Designing a minibinder against a DUF4258 domain-containing protein

A surface that mixes charged and nonpolar groups poses a problem for a binder, because covering it strips water from both, and the polar groups then need new partners. The site on this DUF4258 domain-containing protein from Chloroflexota is such a surface, with arginine-rich helices beside strands that carry aliphatic and aromatic side chains. All structures and binding effects described here, however plausible, are computed and have not been measured.

Target sequence: MSANLVITDHARQRMARRNVSKQQLSFILEHGEETHCAGARLVHLRRKDIPEPLRRVDKFARLEGVTVVLSSDSPTVMTVWRNRRHGLRRIRDKPRYSC

Starting binder, 69 residues: PLSDRDLQEIQAAALRAIVKGEYDQKPIQALFKRLEGKMTPREREAFAGFASGSPDARYDVIDVFFAEQ

The two are predicted to dock like this:
């Protein structure tokens, strides 16, 4: 699934700063909830999106709250960040006013 | 302090700049001038970096305005 991703230099830099590997990025994209805002595809990993056996594995548990931004036009990862609480609520609840 | 509407404007400007692969400095600077008086020092520093176009500073806007503190 994620083997064909293009990752921008900016996204690579943020992944390195947050210690997110390409395998972990693929995991987020496979299990996370996708929403659309401002012409972007946002994939956000909630705790419930992590299969229960993997919630005890630090490699996957620590990805809770990570959001990946994809281009709408290609399988390109533009950036990543982390929210521990509320997720994308502030963006999702009001995206059409800003876009 | 920034209202929910102010935050939405900031978030939309940041996402547009990131998603389009284009950094349009003038609208971002105009937004900063309009809202800077309502920002905390941390918010001003992050947005000023974003508005300056500095590669090292501009992505702090993500951590401040999108990520929960």

In the starting model, Leu7, Gln8, Leu15 and Val19 of the binder's first helix meet target Arg90, Lys94, Cys37 and Ala40, respectively. From its fourth helix, Tyr59 touches target His10, Ile62 and Phe66 lie against target Trp81, and Asp63 pairs with target Arg14 and Arg18. Each design is made from, and compared with, the best one so far, called the reference. Mutations always refer to the binder.

1. One would expect the Ala67Asp variant to bind the target far more tightly than the starting design. Alanine, in the loop after the fourth helix, only grazes target Trp81, Arg82 and Asn83. Aspartate forms salt bridges with target Arg14 and Arg18, rests against Trp81 and hydrogen-bonds to the backbone of Arg82. The binder's first helix also gains contacts with target Arg90 and Trp81. The likely explanation is that a short, negative side chain supplies a partner for the clustered positive charges. This design becomes the reference.

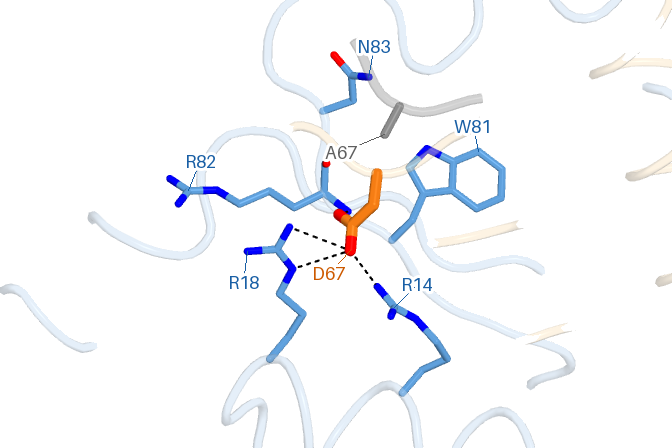
Ala67Asp beside target Arg14, Arg18, Trp81, Arg82 and Asn83, with the old side chain gray, the new one orange and target residues blue. The close-ups each come from a single predicted structure, whose polar contacts are dashed; the discussion ignores those that don't recur across predictions.

2. Upon the mutations Tyr59Trp/Ile62Val, the complex is predicted to form about as readily as with the reference. The larger ring at 59 still touches target His10, and the smaller branched side chain at 62 still meets target Arg14 and Trp81. Binder Gln11 loses contact with target Arg90. These fourth-helix positions seem to tolerate modest changes of size, although opposing effects could cancel. The reference stands.

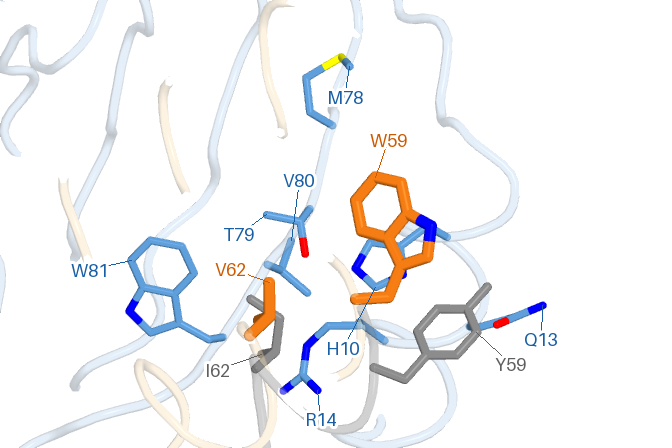
Tyr59Trp/Ile62Val with target His10, Arg14, Thr79 and Trp81.

3. The next design carries Tyr59Glu. Its predicted binding is about as strong as that of the reference. Glutamate gives up the ring contact with target His10 for salt bridges with target Arg14 and Arg17, while binder Arg58 takes up contact with His10. Exposed salt bridges must compete with water, so the exchange may simply break even. Adding an acid near arginines does not guarantee a gain, and Tyr59 is retained.

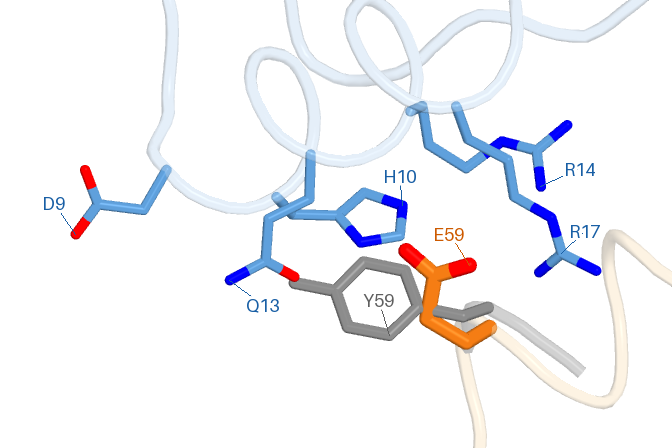
Tyr59Glu with target His10, Arg14 and Arg17.

4. The Phe66Leu variant is expected to bind more weakly than the reference. Leucine preserves both the contact with target Trp81 and the backbone hydrogen bond to target Asn83, although binder Gln11 loses touch with target Arg90. The partners at 66 therefore do not explain the result. Plausibly, a broad aromatic ring covers the tryptophan better than a smaller aliphatic group can. Phe66 stays.

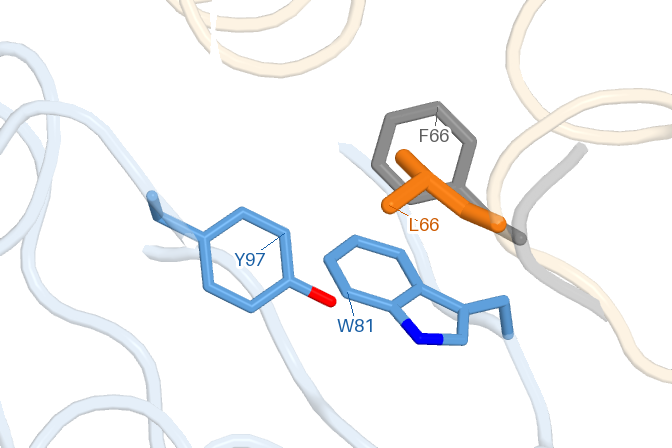
Phe66Leu with target Trp81 and Tyr97.

5. With Arg16Asn, the modelled complex forms about as readily as before. Arginine, on the first helix, only brushes target Ala38, whereas asparagine hydrogen-bonds to that residue's backbone. Binder Gln8 also reaches target Lys94. The new hydrogen bond may be worth little more than the bond to water that it replaces. The mutation is not kept.

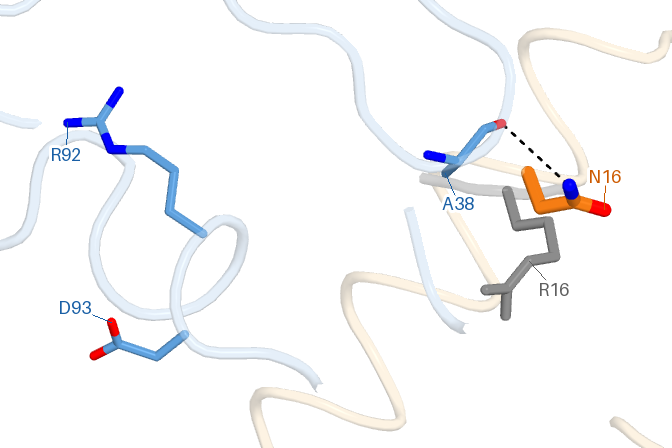
Arg16Asn with target Ala38, Arg92 and Asp93.

6. The double mutant Gln11Leu/Glu36Lys is predicted to bind about as strongly as the reference. Gln11 lies against target Arg90, while leucine finds more hydrophobic company in target Cys37, Ile91 and Cys99. Position 36, on the second helix, has no lasting target contact in either form. The binder shifts, and its Leu2 and Asp4 replace Leu7 and Gln8 beside target Arg90, while its Leu15 leaves target Trp81. Gains and losses appear to balance, and neither mutation is carried forward.

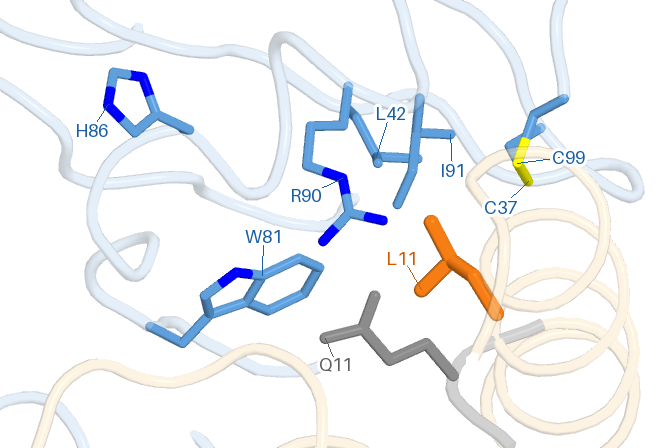
Gln11Leu with target Cys37, Arg90, Ile91 and Cys99.

7. One would expect Ile18Leu/Val19Leu to bind less tightly than the reference. Residue 18 makes only glancing contact with target Met78 before and after. At 19, leucine keeps valine's contact with target Ala40 and extends to target Val69, and the binder shifts on the surface. The longer side chain may be displacing the helix, but this pair alone cannot show which mutation is responsible. Both are discarded.

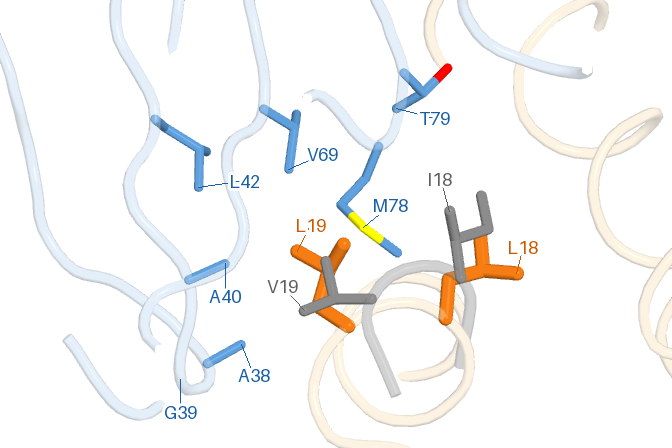
Ile18Leu/Val19Leu with target Ala40, Val69, Met78 and Thr79.

8. Upon Val19Ile, the complex is computed to form about as readily as with the reference. Isoleucine keeps the contact with target Ala40 and adds target Ala38, and binder Asp4 gains a salt bridge with target Arg89. Like valine, isoleucine branches at the beta carbon, which may let its extra carbon fit without disturbing the helix. It brings no clear benefit, so Val19 remains.

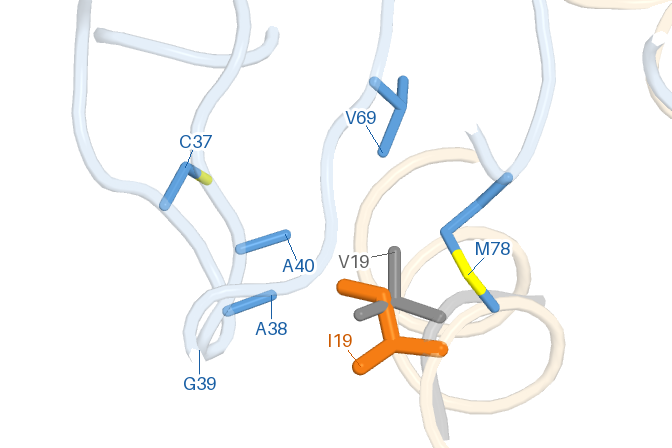
Val19Ile with target Ala38, Ala40, Val69 and Met78.

9. This design combines Val19Ala/Glu68Arg. Its predicted binding is weaker than that of the reference. Alanine still touches target Ala40, but much changes at 68. In the reference, the glutamate forms salt bridges with target Arg82 and Arg84, and hydrogen bonds involving backbone groups tie it to both and to target Arg18. Arginine merely skims target Asn83 and Arg84, and the first helix loses contacts with target Arg90. Charge repulsion is a likely cause, though the smaller residue at 19 may contribute. The reference is unchanged.

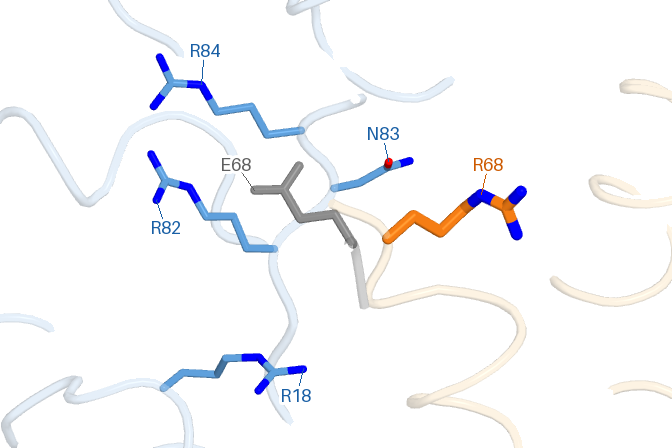
Glu68Arg with target Arg18, Arg82, Asn83 and Arg84.

10. The Ala12Gly variant is expected to bind about as tightly as the reference. Neither residue makes persistent contact with the target in this arrangement, so removing the methyl group takes little from the interface. Glycine generally destabilizes helices, but no cost is apparent here. Ala12 is retained.

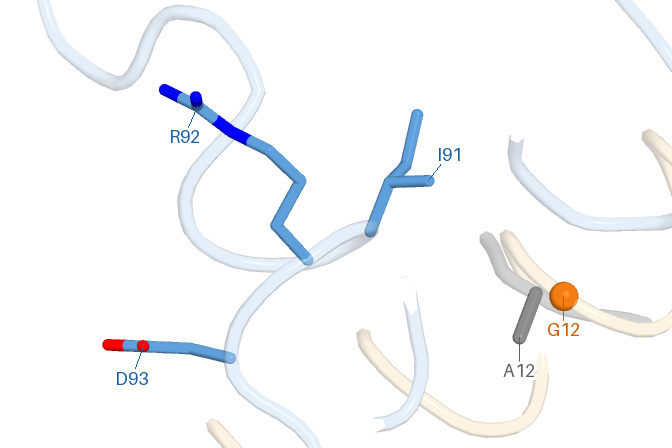
Ala12Gly with target Ile91, Arg92 and Asp93.

11. With Ile18Leu alone, the complex is predicted to form about as readily as before. Isoleucine lies at the edge of contact with target Met78 and Thr79, and leucine settles against Thr79. Since this mutation is tolerated by itself, the loss in design 7 probably arises from Val19Leu or from the two leucines together. The reference keeps Ile18.

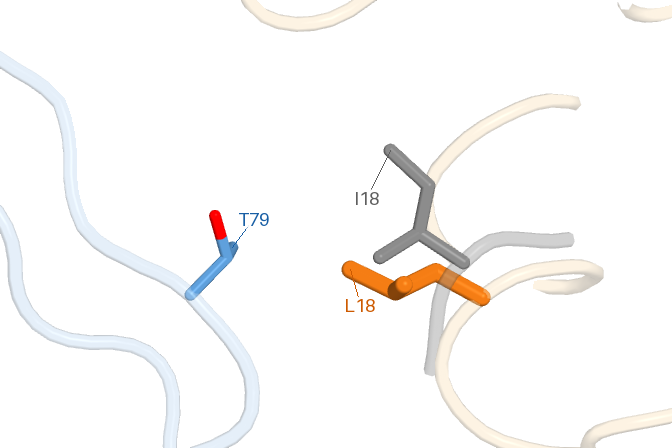
Ile18Leu with target Thr79.

12. The double mutant Leu7His/Asp67Gly binds more weakly than the reference in the prediction. Histidine keeps leucine's contact with target Arg90 and adds a hydrogen bond to it. Glycine forfeits the salt bridges to target Arg14 and Arg18 and the contacts with Trp81 and Arg82, making only a backbone hydrogen bond to target Asn83. Binder Asp63 picks up Arg18, apparently without making good the loss. Design 1 points to the missing aspartate as the probable cause, although His7 is not tested separately. Neither mutation is kept.

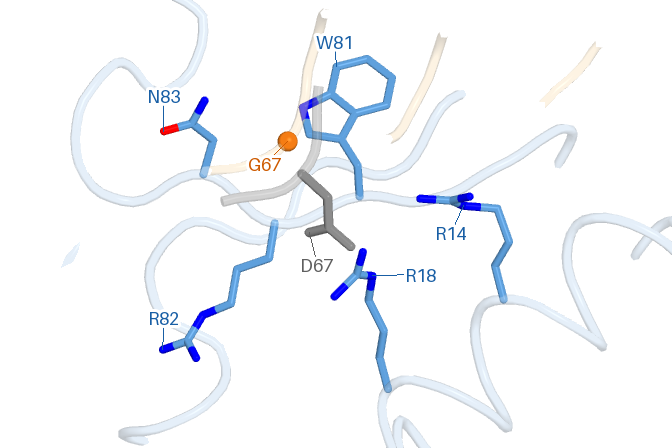
Asp67Gly with target Arg14, Arg18, Trp81, Arg82 and Asn83.

13. One would expect Val19Ala/Phe66Ile to hold the target less tightly than the reference does. Ala19 still meets target Ala40 and Ile66 still meets target Trp81, but the backbone hydrogen bond from 66 to target Asn83 disappears. The following loop loosens too: binder Asp67 leaves Trp81, and binder Glu68 loses its backbone pairing with target Arg82 and its contact with Asn83. As in design 4, the phenyl ring seems hard to replace, though Ala19 may share the blame. The reference stands.

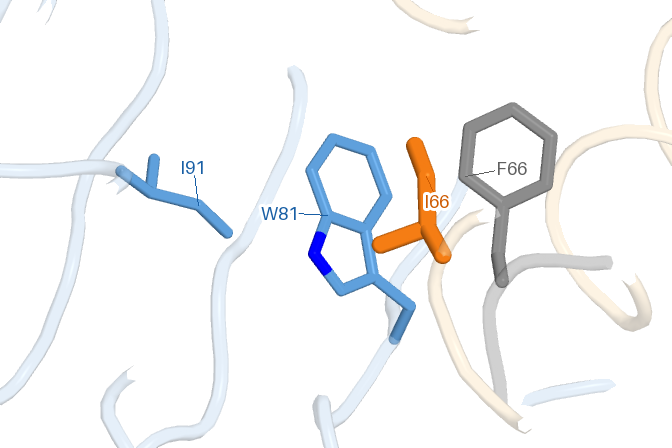
Phe66Ile with target Trp81 and Ile91.

14. Upon Leu7Arg/Gln11Leu, the complex is predicted to form far more readily. Both positions give up contact with target Arg90. Arg7 only grazes target His86, while Leu11 nestles against target Trp81 and Ile91. The binder shifts, bringing its Gln8, Leu15 and Ile18 against target Ile91, Cys37 and Met78, respectively, while Leu15 leaves Trp81 and binder Ile62 leaves target Arg14. Better burial of nonpolar surface is a reasonable explanation. Yet Gln11Leu gave no gain alongside Glu36Lys in design 6, so the credit belongs to the pair. This design becomes the reference.

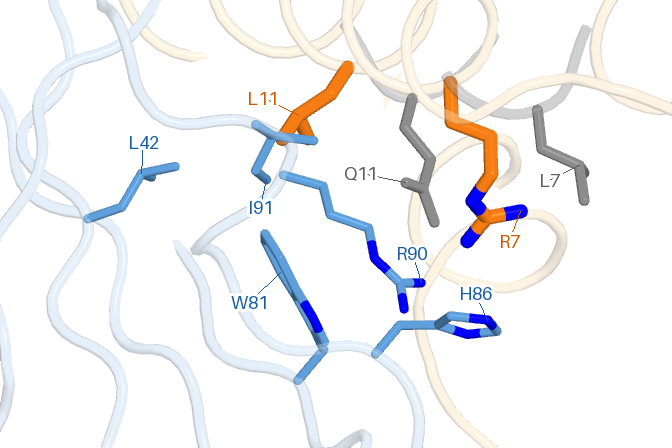
Leu7Arg/Gln11Leu with target Trp81, His86, Arg90 and Ile91.

15. The next design carries Ala12Val/Asp67Val. It is modelled as a weaker binder than the new reference. Position 12 now touches target Cys99, whether as alanine or as valine. Val67 keeps the contact with target Trp81 but cannot reproduce the salt bridges to Arg14 and Arg18 or the hydrogen bond to Arg82. Binder Leu11 and Phe66 also lose hold of Trp81, and Phe66 loses its bond to target Asn83. Together with designs 1 and 12, this suggests that 67 needs its carboxylate, although an effect of Val12 cannot be excluded. Both mutations are dropped.

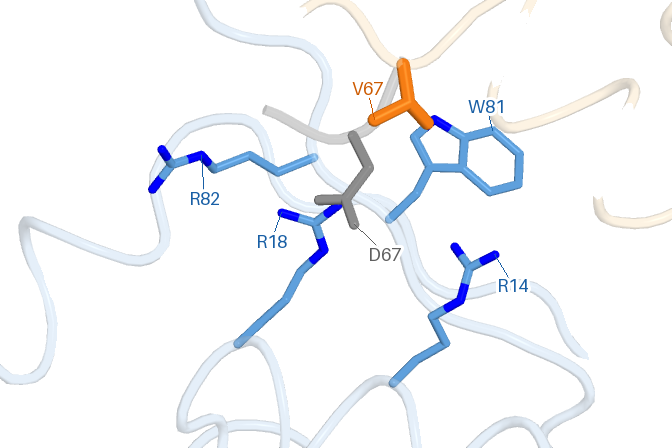
Asp67Val with target Arg14, Arg18, Trp81 and Arg82.

16. The Leu2Pro/Pro41Ala variant is expected to bind more tightly than the reference. Neither position, one near the amino terminus and the other in the third helix, has lasting contact with the target before or after. Elsewhere, binder Gln8, Leu11 and Val19 gain contacts with target Cys99, Cys37 and Met78, respectively. Leu11 leaves target Trp81, and salt bridges from binder Asp4 to target Arg90 and from binder Asp67 to target Arg14 are lost. These exchanges do not clearly explain the gain. Moving prolines may alter the binder's own backbone preferences, but that is conjecture. Both mutations are carried forward.

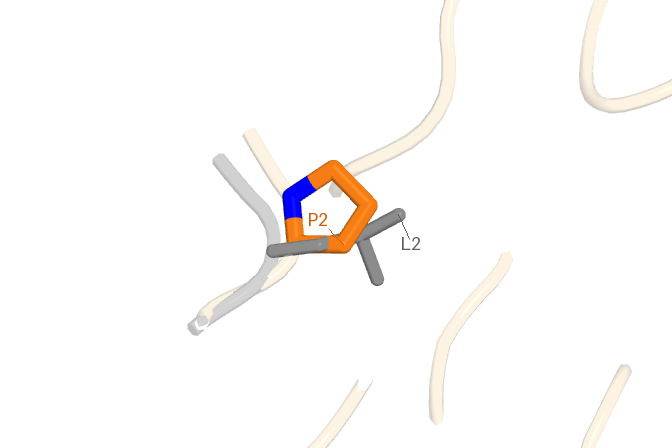
Leu2Pro, with no target residue near enough to be drawn.

Design 16 is the best overall. It carries Leu2Pro/Leu7Arg/Gln11Leu/Pro41Ala/Ala67Asp and is predicted to bind far more tightly than the starting design, with a confidently modelled interface.

Final binder: PPSDRDRQEILAAALRAIVKGEYDQKPIQALFKRLEGKMTAREREAFAGFASGSPDARYDVIDVFFDEQ

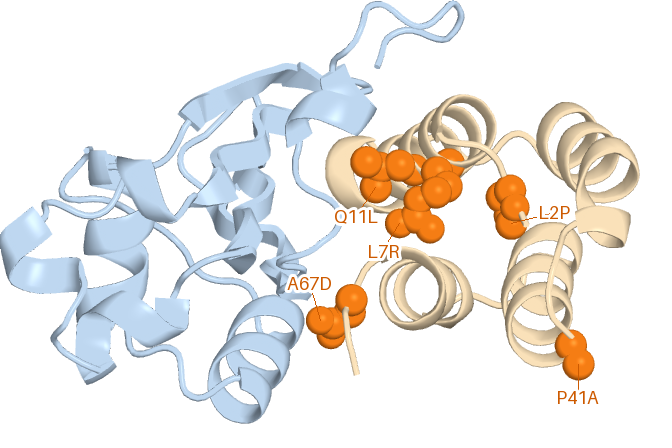
The whole final complex, with the target pale blue, the binder pale orange and side chains that differ from the start shown as orange spheres.

The predictions favor a binder that meets this target's arginines with acids at specific positions. The clearest case is binder Asp67, which in the final model pairs with target Arg17 and Arg18 and bonds to the Arg82 backbone. Beside it, Asp63 pairs with target Arg14 and Arg17, and Glu68 with target Arg82 and Arg84. They also favor aromatic Phe66 against target Trp81, flanked by aliphatic Ile62, whereas position 59 accepts either a ring or an acid.

On the first helix, the favored face is largely nonpolar. Leu11, introduced together with Arg7, meets target Cys37 and Ile91, and Leu15 covers target Cys37, Leu42 and Val69. Position 19 suits valine or isoleucine against target Ala40. At the polar margins, binder Gln8 bonds to the backbone of target Ile91, and binder Lys20 pairs with target Asp73.

The predictions argue against removing the acid at 67 or making 66 aliphatic. With less certainty, because these mutations appear only in pairs, they also disfavor a positive charge at 68 and leucine or alanine at 19.